Changes to a minibinder against human myomesin-3

The target is a fibronectin type-III domain of human myomesin-3.

Target sequence: PPTNVHASEIREAYVVLAWEEPSPRDRAPLTYSLEKSVIGSGTWEAISSESPVRSPRFAVLDLEKKKSYVFRVRAMNQYGLSDPSEPSEPIALRGP

Starting binder, the first template: SSKKEDAAILKNFKKILKNIVNEGVEEMKKKSAKELKKVFKKYVKKMDKQLMKAQEKNPSVSESTSIKFQIAAIRSMKALKRIMLKLKKAKQ

Computed backbone of the complex, before any changes:
């Protein structure tokens, strides 16, 4: 599973998540599946992307300004989907 | 690479994506509502391929610029999706 999920950039309109890849090995390219949870909701929602996430970072654009989130990331390879990462620390969009 | 070089590379990348979106829209106008998702997926793959190329060809750009390639691709794909949904509704 990926580790150290955190915000590398926090802006008014998006957050850039970054994480550490699991073992880099020499094999098939990894893709990543991301989820978000509104703090206090108790539920996790998939963060959809129209194309595969292939790098250990992703810009999340569709967040609500007055909510705080935690994020988790799973790696996917030829053998399937990993367990999720530990959740990130709380993250919210930058205020004005 | 320099800030100015990065900006030019990013601007060119955005132009490429805009052209792909325009091509996708033109093809969607010619298709029935039930065919639009297939066309959408085709052009998303084209934009994704361009994102991969941009990242491979420009390893020297700043990390900030590299993220902006991804942001531009995400925005272009969302724009095409919105247009697909509008066209699907209009064709029903």
């Amino acid at each position: 599973p990926p580790t150290n999920v955190h915000a590398s950039e926090i802006r008014e309109a998006y957050v850039v998540l970054a994480w550490e890849e699991p073992s880099p090995r020499d094999r098939a390219p990894l893709t990543y599946s991301l989820e978000k949870s509104v703090i206090g909701s108790g539920t996790w929602e998939a963060i959809s992307s129209e194309s595969p996430v292939r790098s250990p970072r992703f810009a999340v654009l569709d967040l609500e300004k007055k909510k705080s989130y935690v994020f988790r990331v799973r790696a996917m390879n030829q053998y399937g989907l990993s367990d999720p990462s530990e959740p990130s620390e709380p993250i919210a969009l930058r205020g004005p | 690479s320099s800030k100015k070089e990065d900006a030019a590379i990013l601007k060119n990348f955005k132009k490429i994506l805009k052209n792909i979106v325009n091509e996708g829209v033109e093809e969607m106008k010619k298709k029935s509502a039930k065919e639009l998702k297939k066309v959408f997926k085709k052009y998303v793959k084209k934009m994704d391929k361009q994102l991969m190329k941009a990242q491979e060809k420009n390893p020297s750009v700043s990390e900030s610029t590299s993220i902006k390639f991804q942001i531009a691709a995400i925005r272009s794909m969302k724009a095409l999706k919105r247009i697909m949904l509008k066209l699907k509704k209009a064709k029903q």

All structures here are computed rather than measured, as is every verdict on whether a change strengthens binding, weakens it or leaves it alone.

1. What happens when the binder takes V44N in helix 2 and Q70L in helix 3? Prediction: The mutant is predicted to bind worse. In the template, Val44 rests against target Glu50, while Gln70 lies against target Phe58 and hydrogen-bonds to the backbone of Arg57 and Ala59. Leucine cannot form those side-chain bonds, and asparagine makes a nonpolar contact site polar. Either could matter, but the mutant has no reliable modelled position on the target, so its contacts are unknown. The template stays.

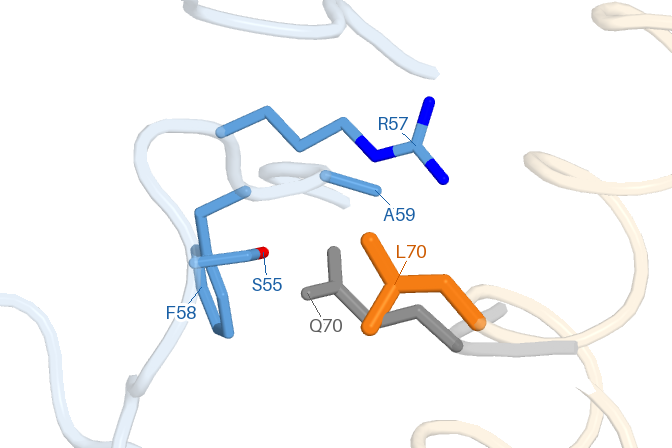
Q70L near target Arg57, Phe58 and Ala59, with the old side chain gray, the new one orange and target residues blue. Here and below, any dashes link polar atoms that lie close in one sampled model; only those that persist from model to model count as bonds in the text.

2. How do F40I and V44R, both in helix 2, affect binding? Prediction: They are expected to hurt greatly and are not kept. Binder Phe40 and Val44 both press against Glu50 in a target loop. Arginine might seem a natural partner for that glutamate, yet no trustworthy complex emerges. It may be too long for valine's space, or isoleucine may not cover the surface that the aromatic ring does.

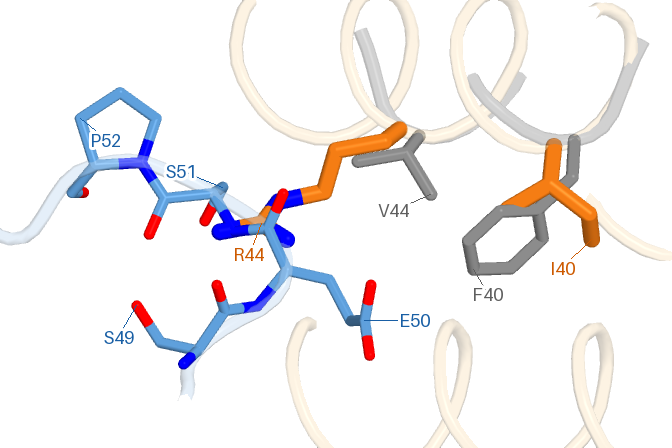
V44R and F40I, laid onto the template's pose, near target Glu50, Ser51 and Pro52.

3. What follows from F40V in helix 2 with I67L and Q70R in helix 3? Prediction: Binding is predicted to diminish sharply. In the template, Phe40 meets target Glu50, Ile67 sits against target Val16 and Arg57, and Gln70 bonds to the target's backbone. The mutant cannot be placed with confidence. Arginine would bring positive charge near target Arg57, although the smaller valine or differently branched leucine could also contribute. The template is unchanged.

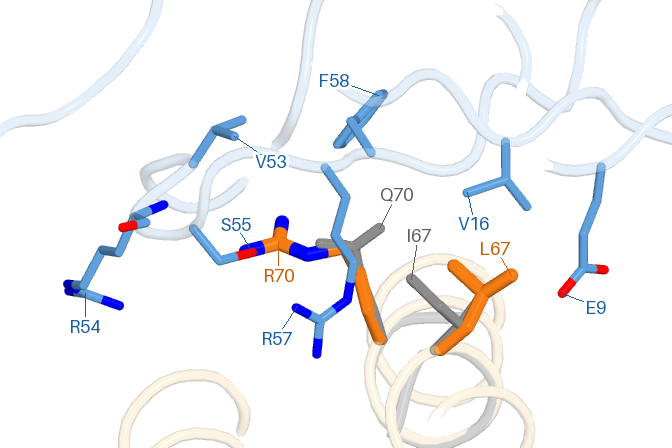
Q70R and I67L, overlaid on the template's pose, beside target Val16, Arg57 and Phe58.

4. How does a mutant with Q70I and R75V in helix 3 fare? Prediction: It is predicted to bind worse and is set aside. Binder Arg75 only grazes target Leu61, so the likelier cost is replacing Gln70 with a side chain unable to hydrogen-bond to the target strand. This remains an inference, since the changes come together and the bound arrangement is uncertain.

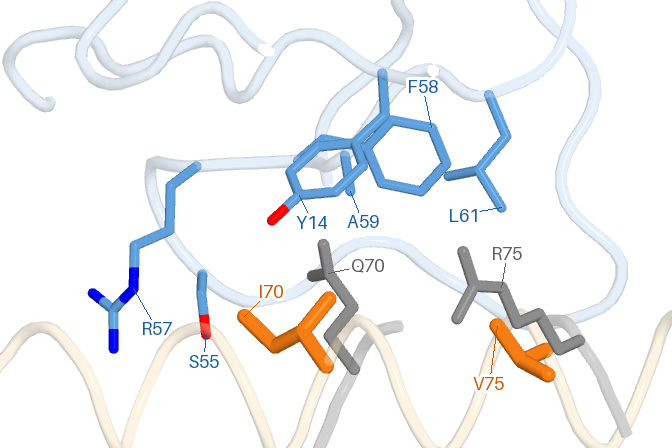
Q70I and R75V with target Arg57, Phe58, Ala59 and Leu61.

5. What is the effect of pairing Q70L with I74A, a turn further along helix 3? Prediction: The pair is expected to hurt badly. Binder Gln70 and Ile74 both touch target Phe58. Leucine gives up hydrogen bonding and alanine is probably too short to reach the ring, which could explain why no dependable complex is found. The starting binder remains the template.

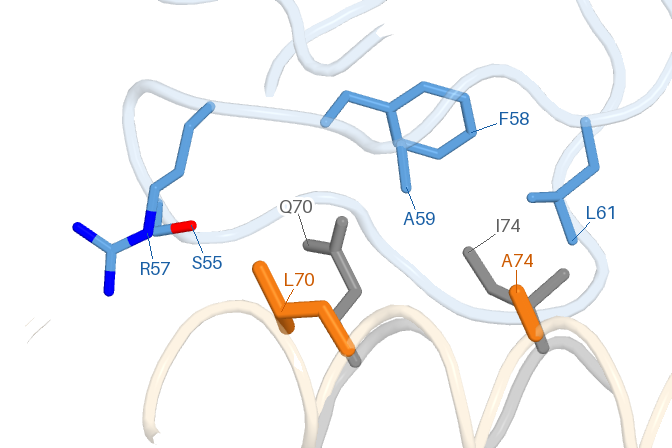
Q70L and I74A near target Arg57, Phe58, Ala59 and Leu61.

6. What do I74Q, K78R and K86I, all in helix 3, do together? Prediction: They are predicted to boost binding. Binder Gln74 keeps isoleucine's contact with target Phe58, reaches Leu61 and hydrogen-bonds to the backbone of Ala59. Binder Arg78 retains lysine's salt bridge to target Asp62 and also leans on Leu61, while binder Ile67 gains contact with target Ala59. Position 86 has no lasting target contact before or after. An amide that satisfies exposed backbone is a plausible benefit, though no change is tested alone. This mutant becomes the template.

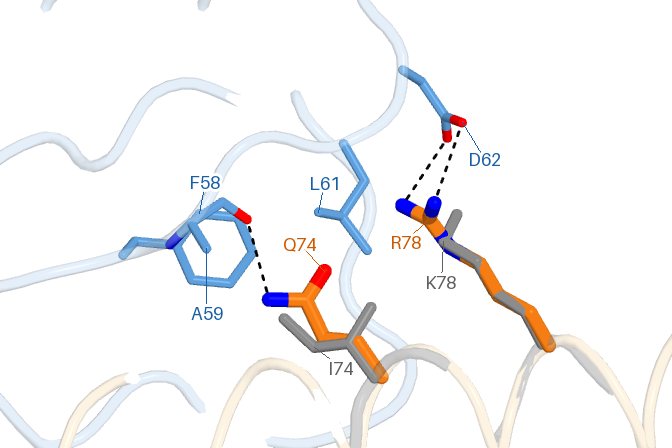
I74Q and K78R beside target Phe58, Ala59, Leu61 and Asp62.

7. Does binding shift with A8K in helix 1 and R78K in helix 3? Prediction: It is expected to stay about the same. Neither residue at binder position 8 engages the target steadily. Lys78 loses arginine's contact with target Leu61 but still pairs with target Asp62, suggesting that either positive side chain serves and the extra contact adds little. The template keeps Ala8 and Arg78.

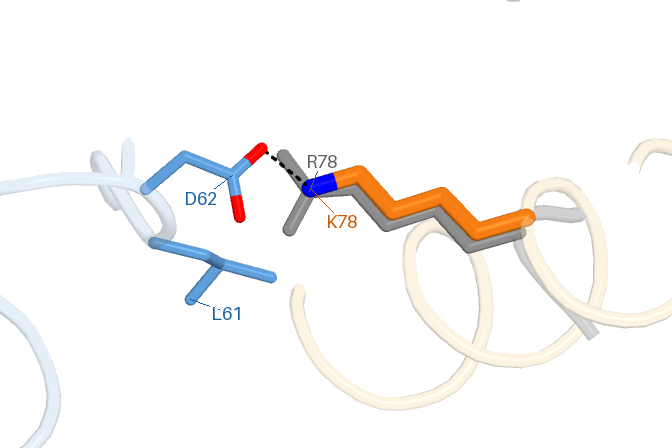
R78K next to target Leu61 and Asp62.

8. What results from D48N in helix 2 with Q70H and R75A in helix 3? Prediction: The mutant is predicted to bind far worse. The template's Asp48 touches target Ser51 and forms a salt bridge with Arg54, which neutral asparagine cannot do. Histidine's ring may not reproduce the hydrogen-bond geometry of binder Gln70, while Arg75 has little target contact to lose. No reliable structure separates these possibilities, and the template stands.

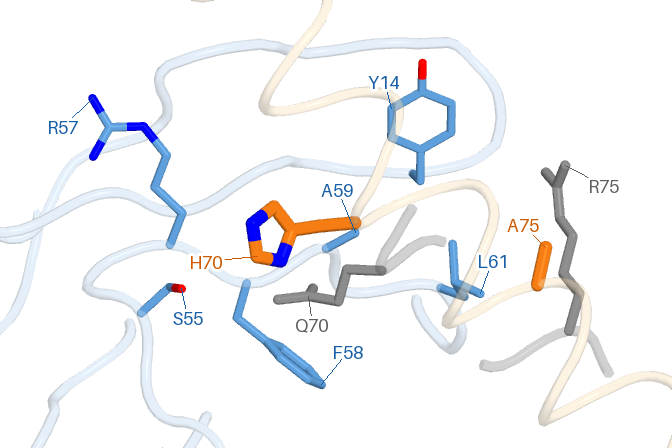
Q70H and R75A near target Arg57, Phe58, Ala59 and Leu61.

9. How does the binder respond to D48E in helix 2 plus R78E and K81D in helix 3? Prediction: These changes are predicted to diminish binding greatly. Binder Asp48, Arg78 and Lys81 form salt bridges with target Arg54, Asp62 and Glu50, respectively. Reversing the charges at 78 and 81 probably sets acid against acid, while Glu48 keeps its charge but is longer. The mutant's placement is unresolved, and nothing is carried forward.

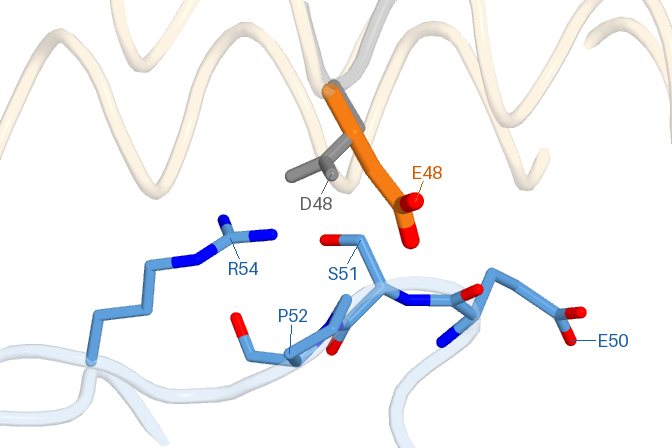
D48E, superimposed on the template's pose, with target Glu50, Ser51 and Arg54.

10. What do I67F and R78F in helix 3 do to binding? Prediction: They are expected to hurt severely, so the template stays. Binder Ile67 nestles among target Val16, Arg57, Phe58 and Ala59, where a rigid ring may not fit. Phenylalanine at 78 could in principle touch target Leu61 but cannot pair with Asp62. The modelled complex is too uncertain to confirm either explanation.

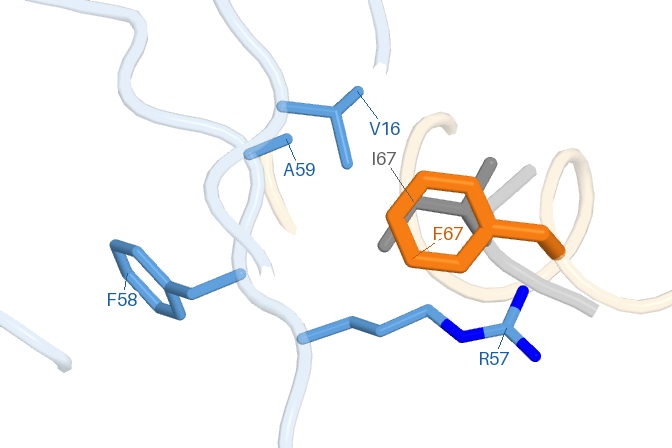
I67F among target Val16, Arg57, Phe58 and Ala59.

11. How does the helix 3 mutant with Q70M and I71M compare? Prediction: It is predicted to bind worse. Binder Met71 touches target Tyr14 and Ala59, as isoleucine does. Met70 lies along target Arg57, Phe58 and Ala59 but lacks glutamine's backbone hydrogen bonds, suggesting that filling the space is not enough. Elsewhere, binder Ile67 loses target Ala59 and binder Gln74 loses target Leu61, though binder Lys81 adds packing against target Glu50. Neither change is kept.

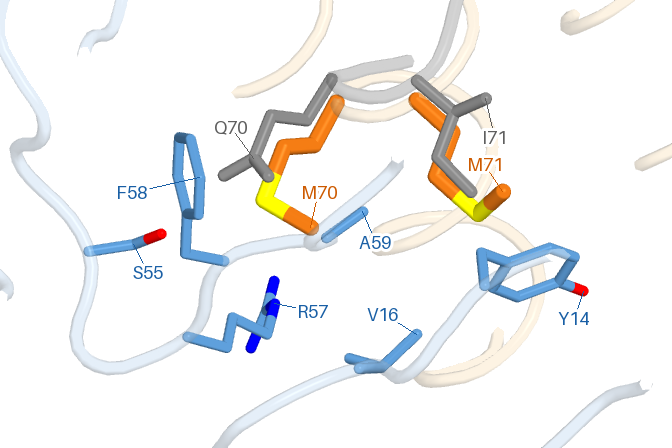
Q70M and I71M beside target Tyr14, Arg57, Phe58 and Ala59.

12. What comes of S66F, Q74L and R78K in helix 3? Prediction: The combination is expected to hurt. Binder Phe66 trades serine's hydrogen bond to target Arg57 for packing. Leu74 still touches target Phe58 and Leu61 but cannot bond to the Ala59 backbone, and Lys78 holds target Asp62 while losing Leu61. Binder Gln70 also loses its bond to target Arg57, and Ile67 its contact with target Ala59. These losses apparently outweigh a new hydrogen bond from binder Asp48 to target Ser51 and a salt bridge from binder Glu63 to target Arg57. Since mutant 7 tolerates R78K, suspicion falls on the other changes. The template stands.

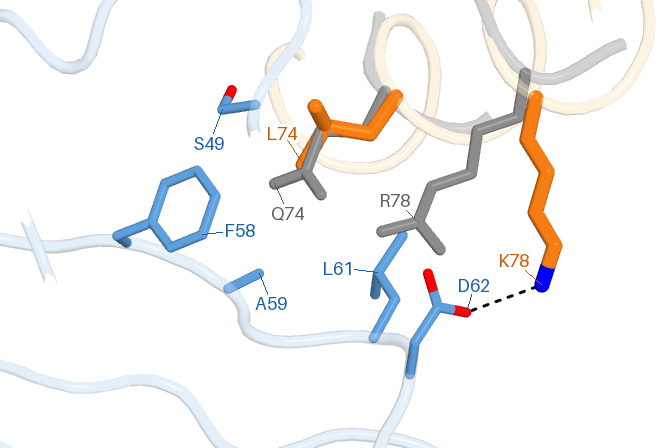
Q74L and R78K with target Phe58, Ala59, Leu61 and Asp62.

13. What happens with D48E in helix 2 and I67V in helix 3? Prediction: Binding is predicted to diminish steeply, and both changes are dropped. Although each is chemically conservative, no credible bound arrangement appears. Lengthening binder Asp48 may misalign its salt bridge with target Arg54, and shortening Ile67 may loosen its fit against target Val16 and the neighbouring strand.

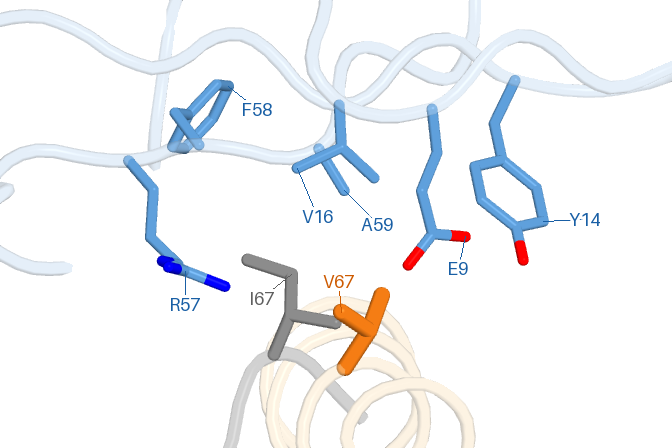
I67V near target Val16, Arg57, Phe58 and Ala59.

14. How do E63Y and Q74F in helix 3 fare? Prediction: The mutant is predicted to bind much worse. In the template, Glu63 has a backbone hydrogen bond with target Arg57, and Gln74 bonds to the backbone of target Ala59. Phenylalanine cannot replace that amide and may crowd target Phe58 and Leu61, while tyrosine removes a negative charge near Arg57. The new contacts cannot be modelled reliably, and the template is retained.

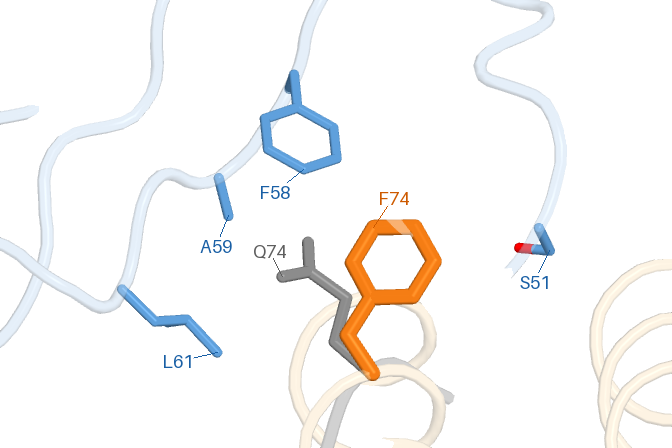
Q74F beside target Phe58, Ala59 and Leu61.

15. What is the result of S66W with Q70M in helix 3? Prediction: The pair is predicted to diminish binding and is not adopted. Binder Ser66 hydrogen-bonds to target Arg57, whereas Trp66 finds no stable partner. Met70 touches target Arg57 and Phe58 without bonding to their backbone. Binder Glu63 gains a salt bridge to target Arg57, Gln74 shifts its packing from target Leu61 to Ala59, and Ile67 loses target Ala59. Again, the missing hydrogen bonds are a plausible cause.

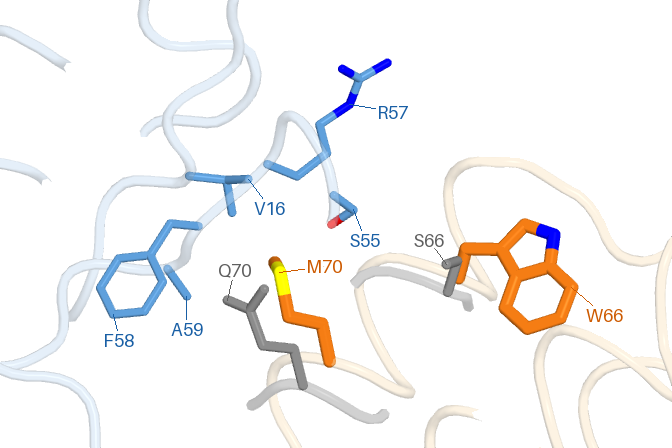
Q70M and S66W near target Val16, Arg57, Phe58 and Ala59.

16. What do L51Y in helix 2 and L87F in helix 3 bring? Prediction: They are expected to help, and both enter the template. Neither binder position makes a persistent target contact before or after. Elsewhere, binder Glu63 gains a salt bridge with target Arg57 as Ile67 loses contact with that residue. The same bridge appears in mutants 12 and 15, so the contacts do not readily explain the gain. The aromatic side chains may adjust how the binder's helices sit together.

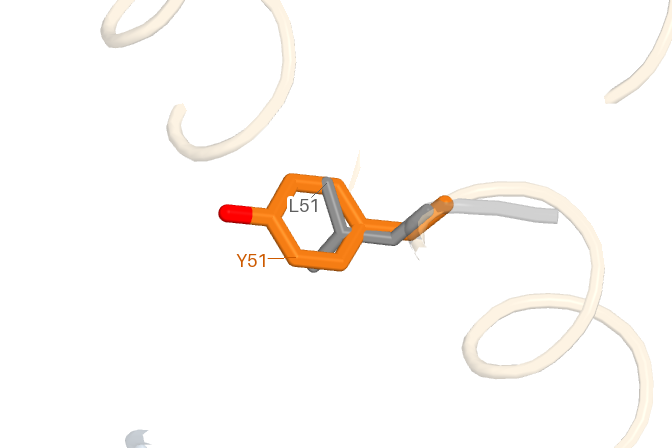
L51Y in the binder, with no target residue near enough to be drawn.

The best design is mutant 16, which carries L51Y, I74Q, K78R, K86I and L87F and is predicted to bind far better than the starting binder.

Final sequence: SSKKEDAAILKNFKKILKNIVNEGVEEMKKKSAKELKKVFKKYVKKMDKQYMKAQEKNPSVSESTSIKFQIAAQRSMRALKRIMLIFKKAKQ

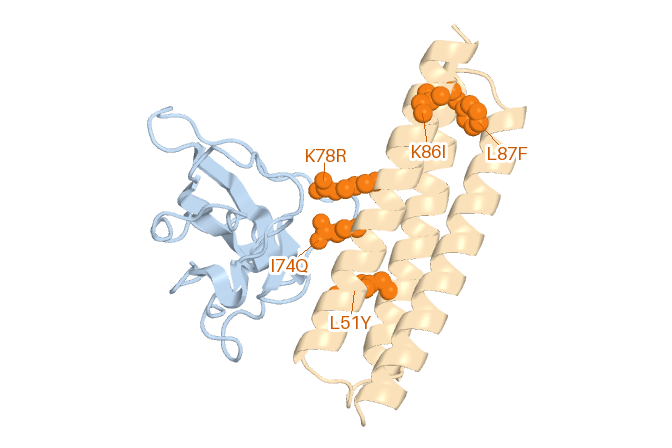
The whole final complex, with the target pale blue, the binder pale orange and side chains that differ from the start as orange spheres.

The predictions favor a binder helix that hydrogen-bonds to the target strand running from Arg57 to Ala59. Glutamines at binder positions 70 and 74 do this while touching target Phe58. Every mutant that replaces either is predicted to bind worse, although each also carries other changes. Around them, the favored side chains are nonpolar and moderate in size: Ile67 against target Val16, and Ile71 against target Tyr14, Ala59 and Leu61.

At the target loop from Glu50 to Arg54, the predictions favor packing by binder Phe40, Val44, Met52 and Met77, with complementary charges from Asp48 to target Arg54 and Lys81 to target Glu50. Binder Glu63 pairs with target Arg57. Position 78 suits arginine or lysine near target Leu61 and Asp62, though only the Leu61 contact persists in the final model.

The combinations to avoid, on these predictions, trade hydrogen bonds for hydrophobic bulk, place acids opposite target acids, or resize fitted residues such as binder Asp48 and Ile67. Positions without direct target contact also deserve attention, since binder Tyr51 and Phe87 together are expected to help.